Minibinder substitutions against an NADPH-dependent FMN reductase-like domain-containing protein

The binder covers a surface of the target, an NADPH-dependent FMN reductase-like domain-containing protein, where short helical stretches meet their adjoining loops. Hydrophobic side chains lie there among acidic residues and exposed backbone groups. The structures described here are computed, and every gain or loss of binding is a prediction, with no measurement behind it.

Target sequence: MKILAISGSARKVSTNTALLKAMRDIAPSSIEFTVFDQINNLPIFSPDNEGEKTPTVVEDFIKSVSASDGIIISSPEYIRCIPGGLKNAIDWMVSRTEIIDKPIILVHASSRGDDMLVSLRRVLSTVSSNFFEDLFLRFSLLSKSPEQIFEMLHTEEYKSQITPFLLSFVSEIQKYKDQLE

Starting sequence of the 75-residue minibinder: SRKDELTPLEERMVRKLLKNLGAPDEAFDLIREAVRQGGGAGAQAVRDFLAEEQASYSDARIVMNILKYLLERRQ

In silico complex, binder last:
Amino acid sequence: MKILAISGSARKVSTNTALLKAMRDIAPSSIEFTVFDQINNLPIFSPDNEGEKTPTVVEDFIKSVSASDGIIISSPEYIRCIPGGLKNAIDWMVSRTEIIDKPIILVHASSRGDDMLVSLRRVLSTVSSNFFEDLFLRFSLLSKSPEQIFEMLHTEEYKSQITPFLLSFVSEIQKYKDQLE
Amino acid sequence: SRKDELTPLEERMVRKLLKNLGAPDEAFDLIREAVRQGGGAGAQAVRDFLAEEQASYSDARIVMNILKYLLERRQ
């Protein structure tokens, strides 16, 4: 089972990226869990650049989406909304069939950011038929360093929440795949 | 699978996406007919409908992407 985790932050020091990297390390060995933290490397979407003109960096990103069985997104809130880099990545997929039935869930690294979550849920439910809104995990990680986040999430208290969450996502992915038969 | 019909799963998927987009009810019937026709004139009918409805660029691309997905799986 291949999970692609996308950080909506491009900052070197990001609670969202640290959350995803900790989840990668905690994930059962049956899950190939990869973290994409290079969202700002995608050029600004233009319809003029779709198709054969699609930049290589965008095609590589979409290939990683296509190869995944499911996507987990963790994003900060920028100015009450989805960060521009993350929204831009989603814009590139508006005419790409790789996203239409892709299983997608959210995790969140803050007790804040509800305006961003509302917007992101709306955007994701519009582009994928398999956005599982009710499968959601939230931790309050504000003011913690990446090292503190890693250590905290590896305790039994947090692993006992993360592991079942990941297995529930795998279960939802498998249910969908079984329906394709 | 049957090439000229939507499966029950595909029908649920298309209805869900169109509902989330706020698309008019007619869009589903046009997509179903376009699949039945294997694209071509049926796909053009979907594009013509979107133009008549003055669909935004993004909405039109999303609808056409749904149709593209269905047609690709039949090749």

On binder helix 1, Leu9 rests against target Tyr176, Gln179 and Leu180, while Met13, Lys16, Leu17 and Asn20 line the target segment from Ser125 to Ser129. Binder helix 4 runs along target residues Val94 to Asp101 and also reaches Pro47 and Glu50. Each variant is made from and compared with the parent sequence, meaning the best design so far, and its substitutions carry forward only if predicted binding improves.

Under Tyr57→Pro, predicted affinity for the target goes down. The tyrosine, on helix 4, lies against target Pro47 and hydrogen bonds to Glu50, whereas proline makes no lasting contact. That loss probably explains the decline, although proline's missing backbone NH may also disturb the helix.

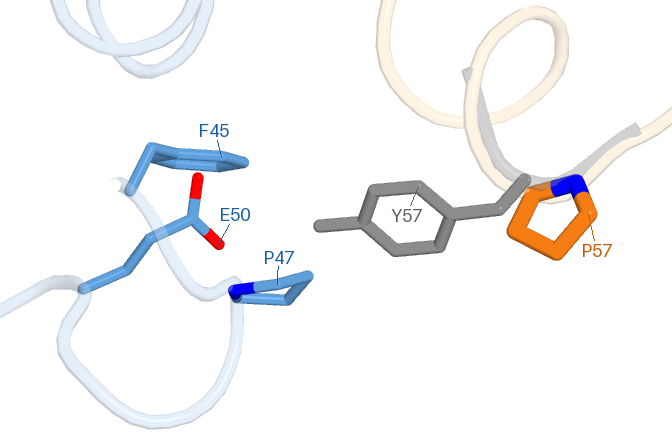
Tyr57→Pro beside target Phe45, Pro47 and Glu50, with the old side chain in gray, the new one in orange and target residues in blue. Here and below, any dashes link polar atoms that lie close in one sampled model; the description keeps to bonds found in a majority of the models.

The computed verdict on Leu17→His with Tyr69→His is greatly reduced binding. On helix 1, Leu17 sits against target Ser128 and Ser129; histidine keeps these contacts and adds hydrogen bonds to the backbone of Ile100, Thr126 and Ser129. On helix 4, His69 retains the tyrosine's contact with target Ile100 and its hydrogen bond to Asp101 but loses Thr97. The new bonds may not repay the cost of burying a polar ring, though the effects of the two substitutions cannot be separated.

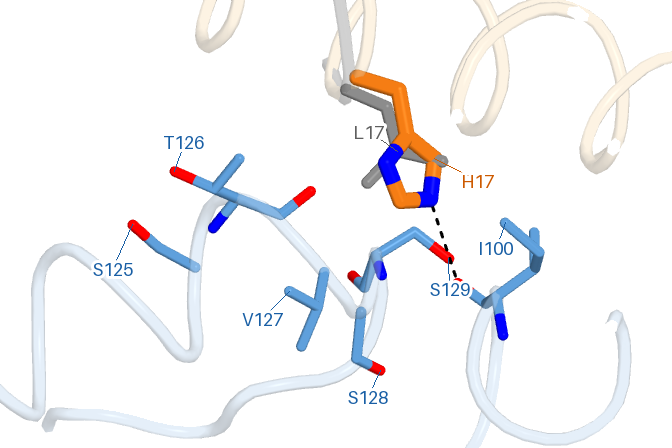
Leu17→His with target Ile100 and the segment from Ser125 to Ser129.

For Lys16→Leu with Asn65→Asp, modelled binding to the target is much lower. In the parent sequence, Lys16 hydrogen bonds to the backbone of target Ser129, and Asn65 to that of Arg96 and Thr97. Neither leucine nor charged aspartate can donate a side-chain hydrogen bond, so either could be responsible. The variant cannot be placed reliably on the target, which leaves its contacts unknown.

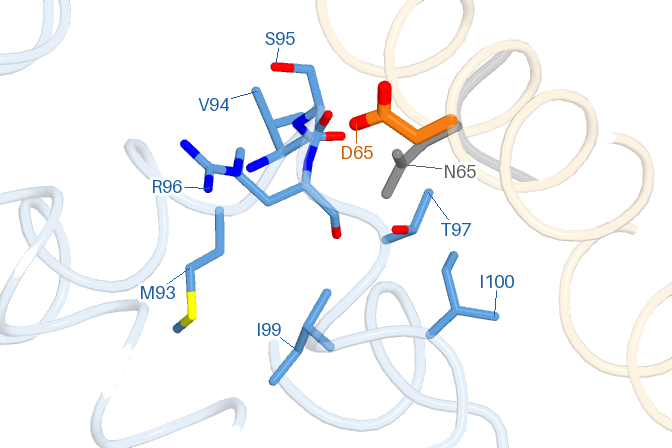
Asn65→Asp, overlaid on the parent's pose, near target Val94, Ser95, Arg96, Thr97 and Ile100.

Under Glu72→Asn, affinity is predicted to fall. Glu72 on helix 4 leans on target Thr97 and hydrogen bonds to it, but asparagine only grazes that residue, apparently being too short to keep the bond. Binder Arg61 also loses contact with target Val94.

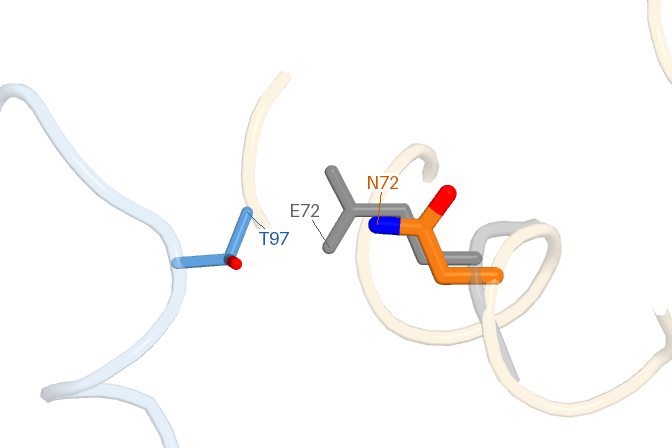
Glu72→Asn next to target Thr97.

The verdict on Lys16→Phe with Tyr69→Ser is a large reduction in predicted binding. No dependable arrangement of the complex emerges. Phenylalanine cannot reproduce the lysine's bond to the target Ser129 backbone, and serine is probably too small to span target Thr97, Ile100 and Asp101 as the tyrosine does. Both losses may contribute.

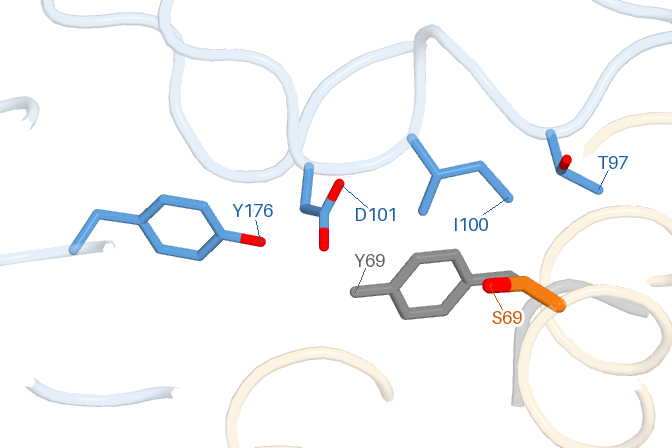
Tyr69→Ser with target Thr97, Ile100, Asp101 and Tyr176.

For Tyr57→Glu with Ser58→Ala, computed binding is lower. The tyrosine's hold on target Pro47 and Glu50 disappears, as does the serine's faint contact with Val94, and neither new residue engages the target steadily. Binder Arg61 and Ile62 also leave Val94. Glutamate suits a helix far better than proline, so the missing tyrosine is a plausible common cause for both variants at position 57, though repulsion from target Glu50 or the change at 58 could add to it.

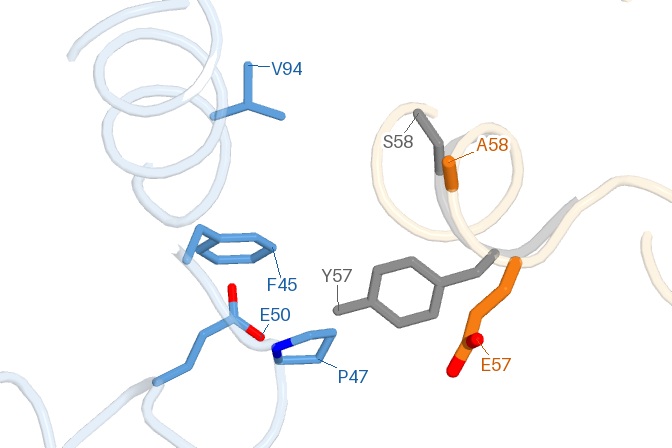
Tyr57→Glu and Ser58→Ala with target Phe45, Pro47, Glu50 and Val94.

Under Tyr69→Ile, expected affinity drops sharply. Isoleucine still meets target Ile100 but gives up Thr97 and Asp101, including the hydrogen bond. A new salt bridge from binder Arg73 to target Asp101 does not make up the difference. Hydrophobicity alone seems insufficient here, perhaps because a short, branched side chain cannot cover the same surface as a flat ring.

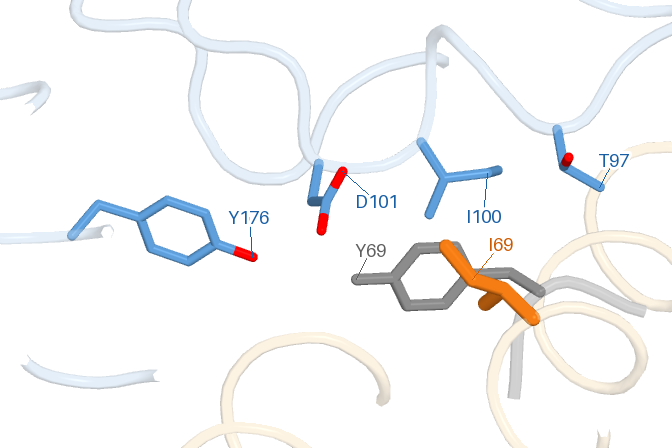
Tyr69→Ile facing target Thr97, Ile100, Asp101 and Tyr176.

The predicted verdict on Lys16→Asn is much weaker binding, and the model finds no trustworthy placement for the binder. Asparagine can donate hydrogen bonds, but it is shorter than lysine and uncharged. Taken with the leucine and phenylalanine variants, this suggests that the link to the target Ser129 backbone depends on a long side chain with a donor, possibly a charged one, at its tip.

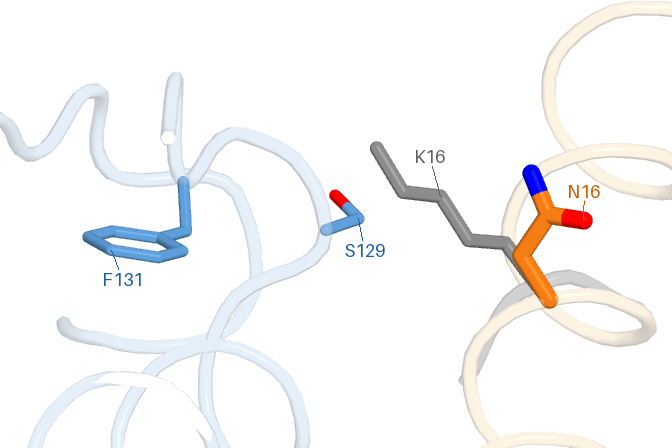
Lys16→Asn near target Ser129 and Phe131.

For Leu17→Lys, predicted binding is far lower. The bound geometry is uncertain, so only the parent's contacts offer a clue. Leucine fits against target Ser128 and Ser129, and lysine would probably carry a charge into that sheltered spot with no partner to offset it.

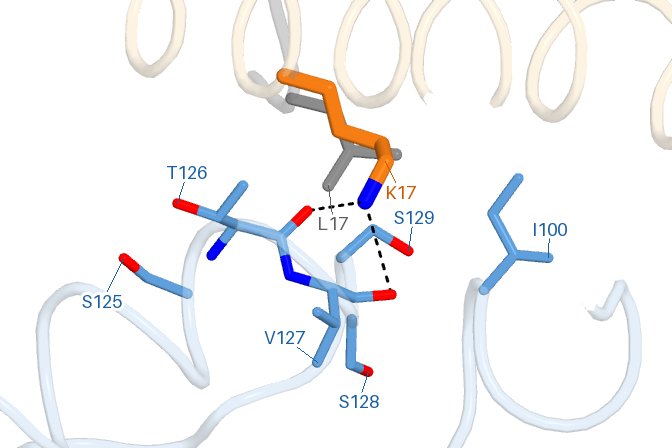
Leu17→Lys beside target Ile100 and Ser125 through Ser129.

Under Leu17→Val, modelled affinity goes down steeply, again without a reliable structure for the complex. Valine is still nonpolar, but it is shorter and less favorable in a helix. Position 17 therefore appears to need leucine's reach and shape to meet target Ser128 and Ser129.

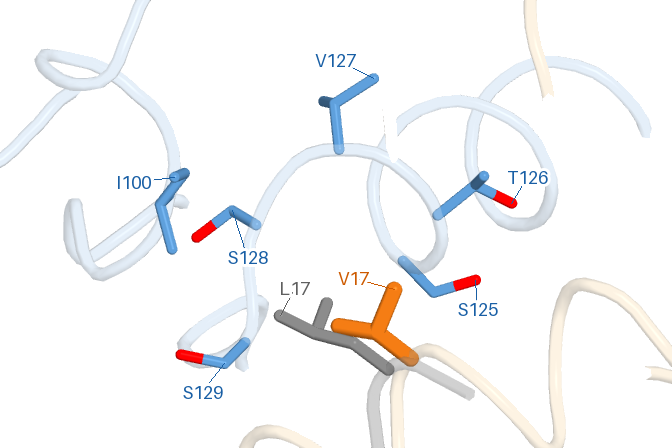
Leu17→Val with target Ile100 and residues Ser125 to Ser129.

The verdict on Ser58→Arg with Tyr69→Ile is severely reduced binding in the prediction. Ser58 only brushes target Val94 in the parent sequence, and the variant's position is too uncertain to show what arginine does. Tyr69→Ile is very costly on its own and could account for the result; the arginine evidently does not rescue it.

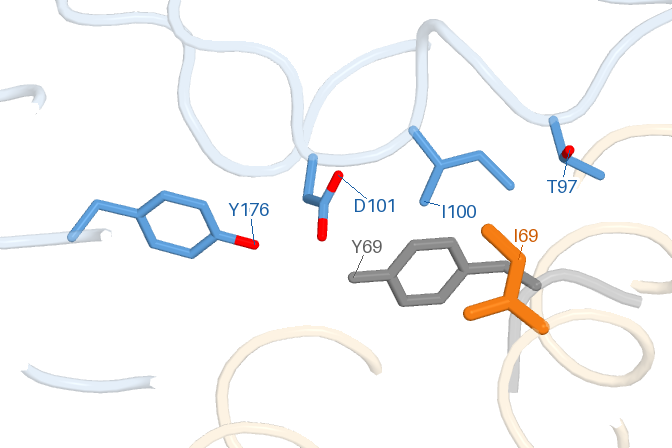
Tyr69→Ile shown with target Thr97, Ile100, Asp101 and Tyr176.

For Gln37→Arg, computed binding is about steady. The position is on binder helix 2, where neither side chain makes a persistent contact with the target, so little effect is to be expected. The starting design remains the parent sequence.

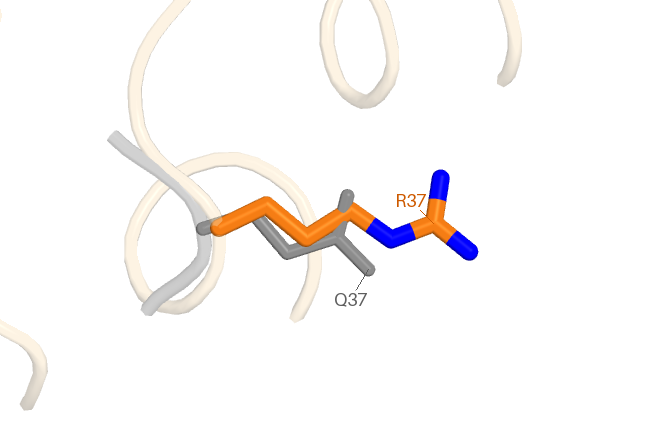
Gln37→Arg, with no target residue close enough to be drawn.

Under Arg61→Ser with Ile62→Ala, predicted affinity goes up, and this variant becomes the parent sequence. On helix 4, Arg61 forms a salt bridge with target Glu50, hydrogen bonds to Ser95 and touches Val94; serine keeps only the Val94 contact. Ile62 also rests on Val94, which alanine scarcely reaches. Elsewhere, binder Leu17 gains contact with target Ile100, binder Asn20 meets target Thr126, and binder Asn65 adds a hydrogen bond to the target Val94 backbone. Smaller side chains may let both helices settle more closely, outweighing the lost salt bridge. Neither substitution can be credited alone, and the extra Asn65 bond is not a sufficient explanation, since it also appears in variants that fare worse.

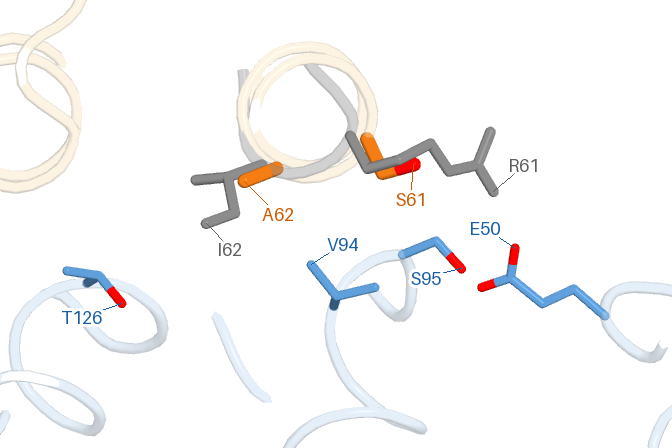
Arg61→Ser and Ile62→Ala with target Glu50, Val94, Ser95 and Thr126.

The computed verdict on Ser61→Ala is improved binding, so alanine joins the parent sequence. Both residues sit against target Val94, and the contacts do not explain the gain. Alanine's stronger helix preference may help, as may presenting a methyl group to valine in place of a hydroxyl.

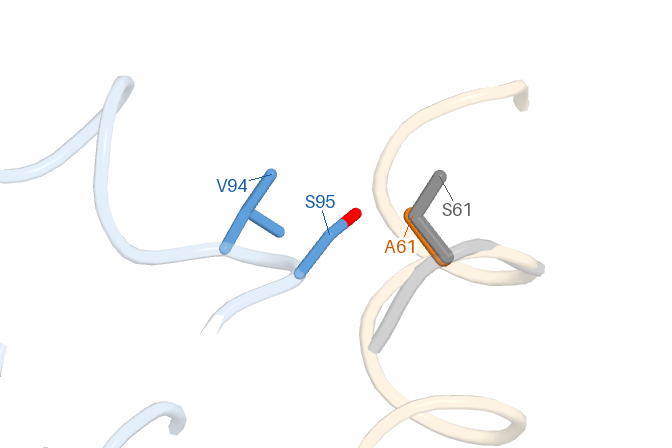
Ser61→Ala next to target Val94 and Ser95.

For Ala62→Ile with Tyr69→Phe, predicted binding is essentially unchanged, and the pair is not kept. Isoleucine restores fuller contact with target Val94, while helix 1 loses the contact of Leu17 with target Ile100 and those of Asn20 and Leu21 with target Thr126. Phenylalanine lacks the hydrogen bond to target Asp101 but still covers Thr97, Ile100 and Asp101. This suggests that the ring matters more than the hydroxyl, although the two substitutions could be offsetting each other.

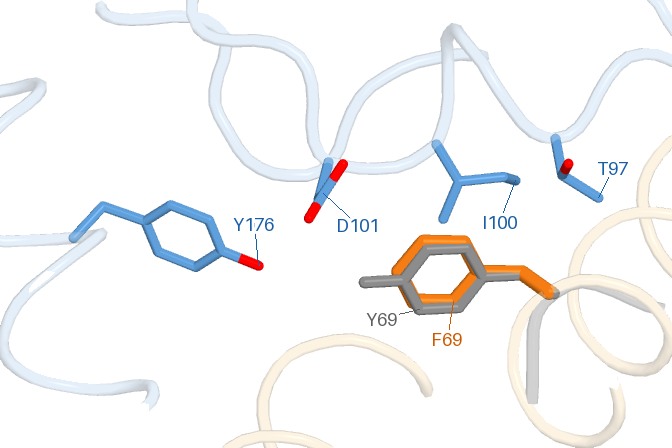
Tyr69→Phe with target Thr97, Ile100, Asp101 and Tyr176.

Under Met13→Ser with Asn65→Tyr, modelled affinity falls greatly, and the binder has no well-defined position on the target. In the parent sequence, Met13 on helix 1 lies against target Ile100 and Ser129, while Asn65 on helix 4 hydrogen bonds to the backbone of target Val94, Arg96 and Thr97. Serine probably gives up the methionine's nonpolar contact, and a bulky tyrosine is unlikely to fit where the small amide makes those bonds. Either substitution, or both, could cause the loss.

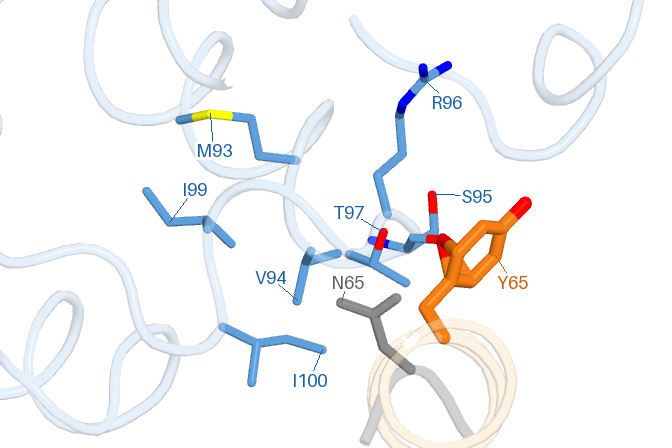
Asn65→Tyr near target Val94, Ser95, Arg96, Thr97 and Ile100.

The best design overall carries Arg61→Ala and Ile62→Ala relative to the start. It is predicted to bind better than the starting design, and its interface is modelled with confidence.

Final sequence: SRKDELTPLEERMVRKLLKNLGAPDEAFDLIREAVRQGGGAGAQAVRDFLAEEQASYSDAAAVMNILKYLLERRQ

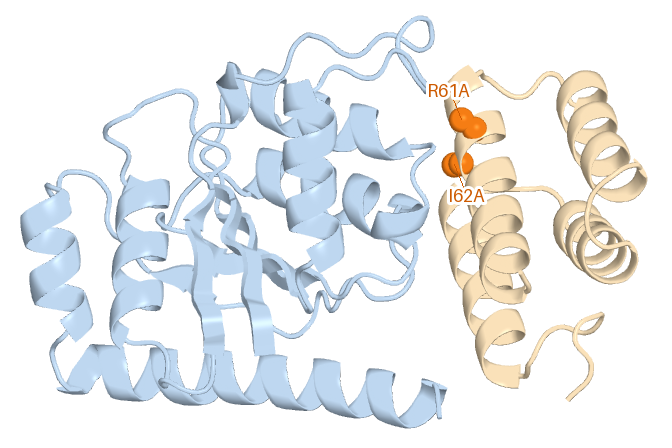
The whole final complex, with the target in pale blue, the binder in pale orange and the changed side chains, Ala61 and Ala62, as orange spheres.

Against this target, the predictions favor a binder that keeps a long hydrogen bond donor, lysine, at position 16 and a leucine at 17, both facing the target loop around Ser129. They also favor a broad aromatic ring at binder position 69, tyrosine or probably phenylalanine, across target Thr97, Ile100 and Asp101. Binder Asn65 supplies an amide to the target backbone between Val94 and Thr97 and looks worth keeping. Its replacements come only in pairs, however, so its individual contribution is uncertain. Binder Tyr57 and Glu72 support the two ends of the helix 4 contact. Opposite target Val94, the predictions favor a small residue at binder position 61, with alanine the best of those tried, while the evidence for alanine at 62 is weaker. The changes to avoid are shortening or neutralizing Lys16, putting a polar or shorter side chain at 17, removing the ring at 57 or 69, and shortening Glu72.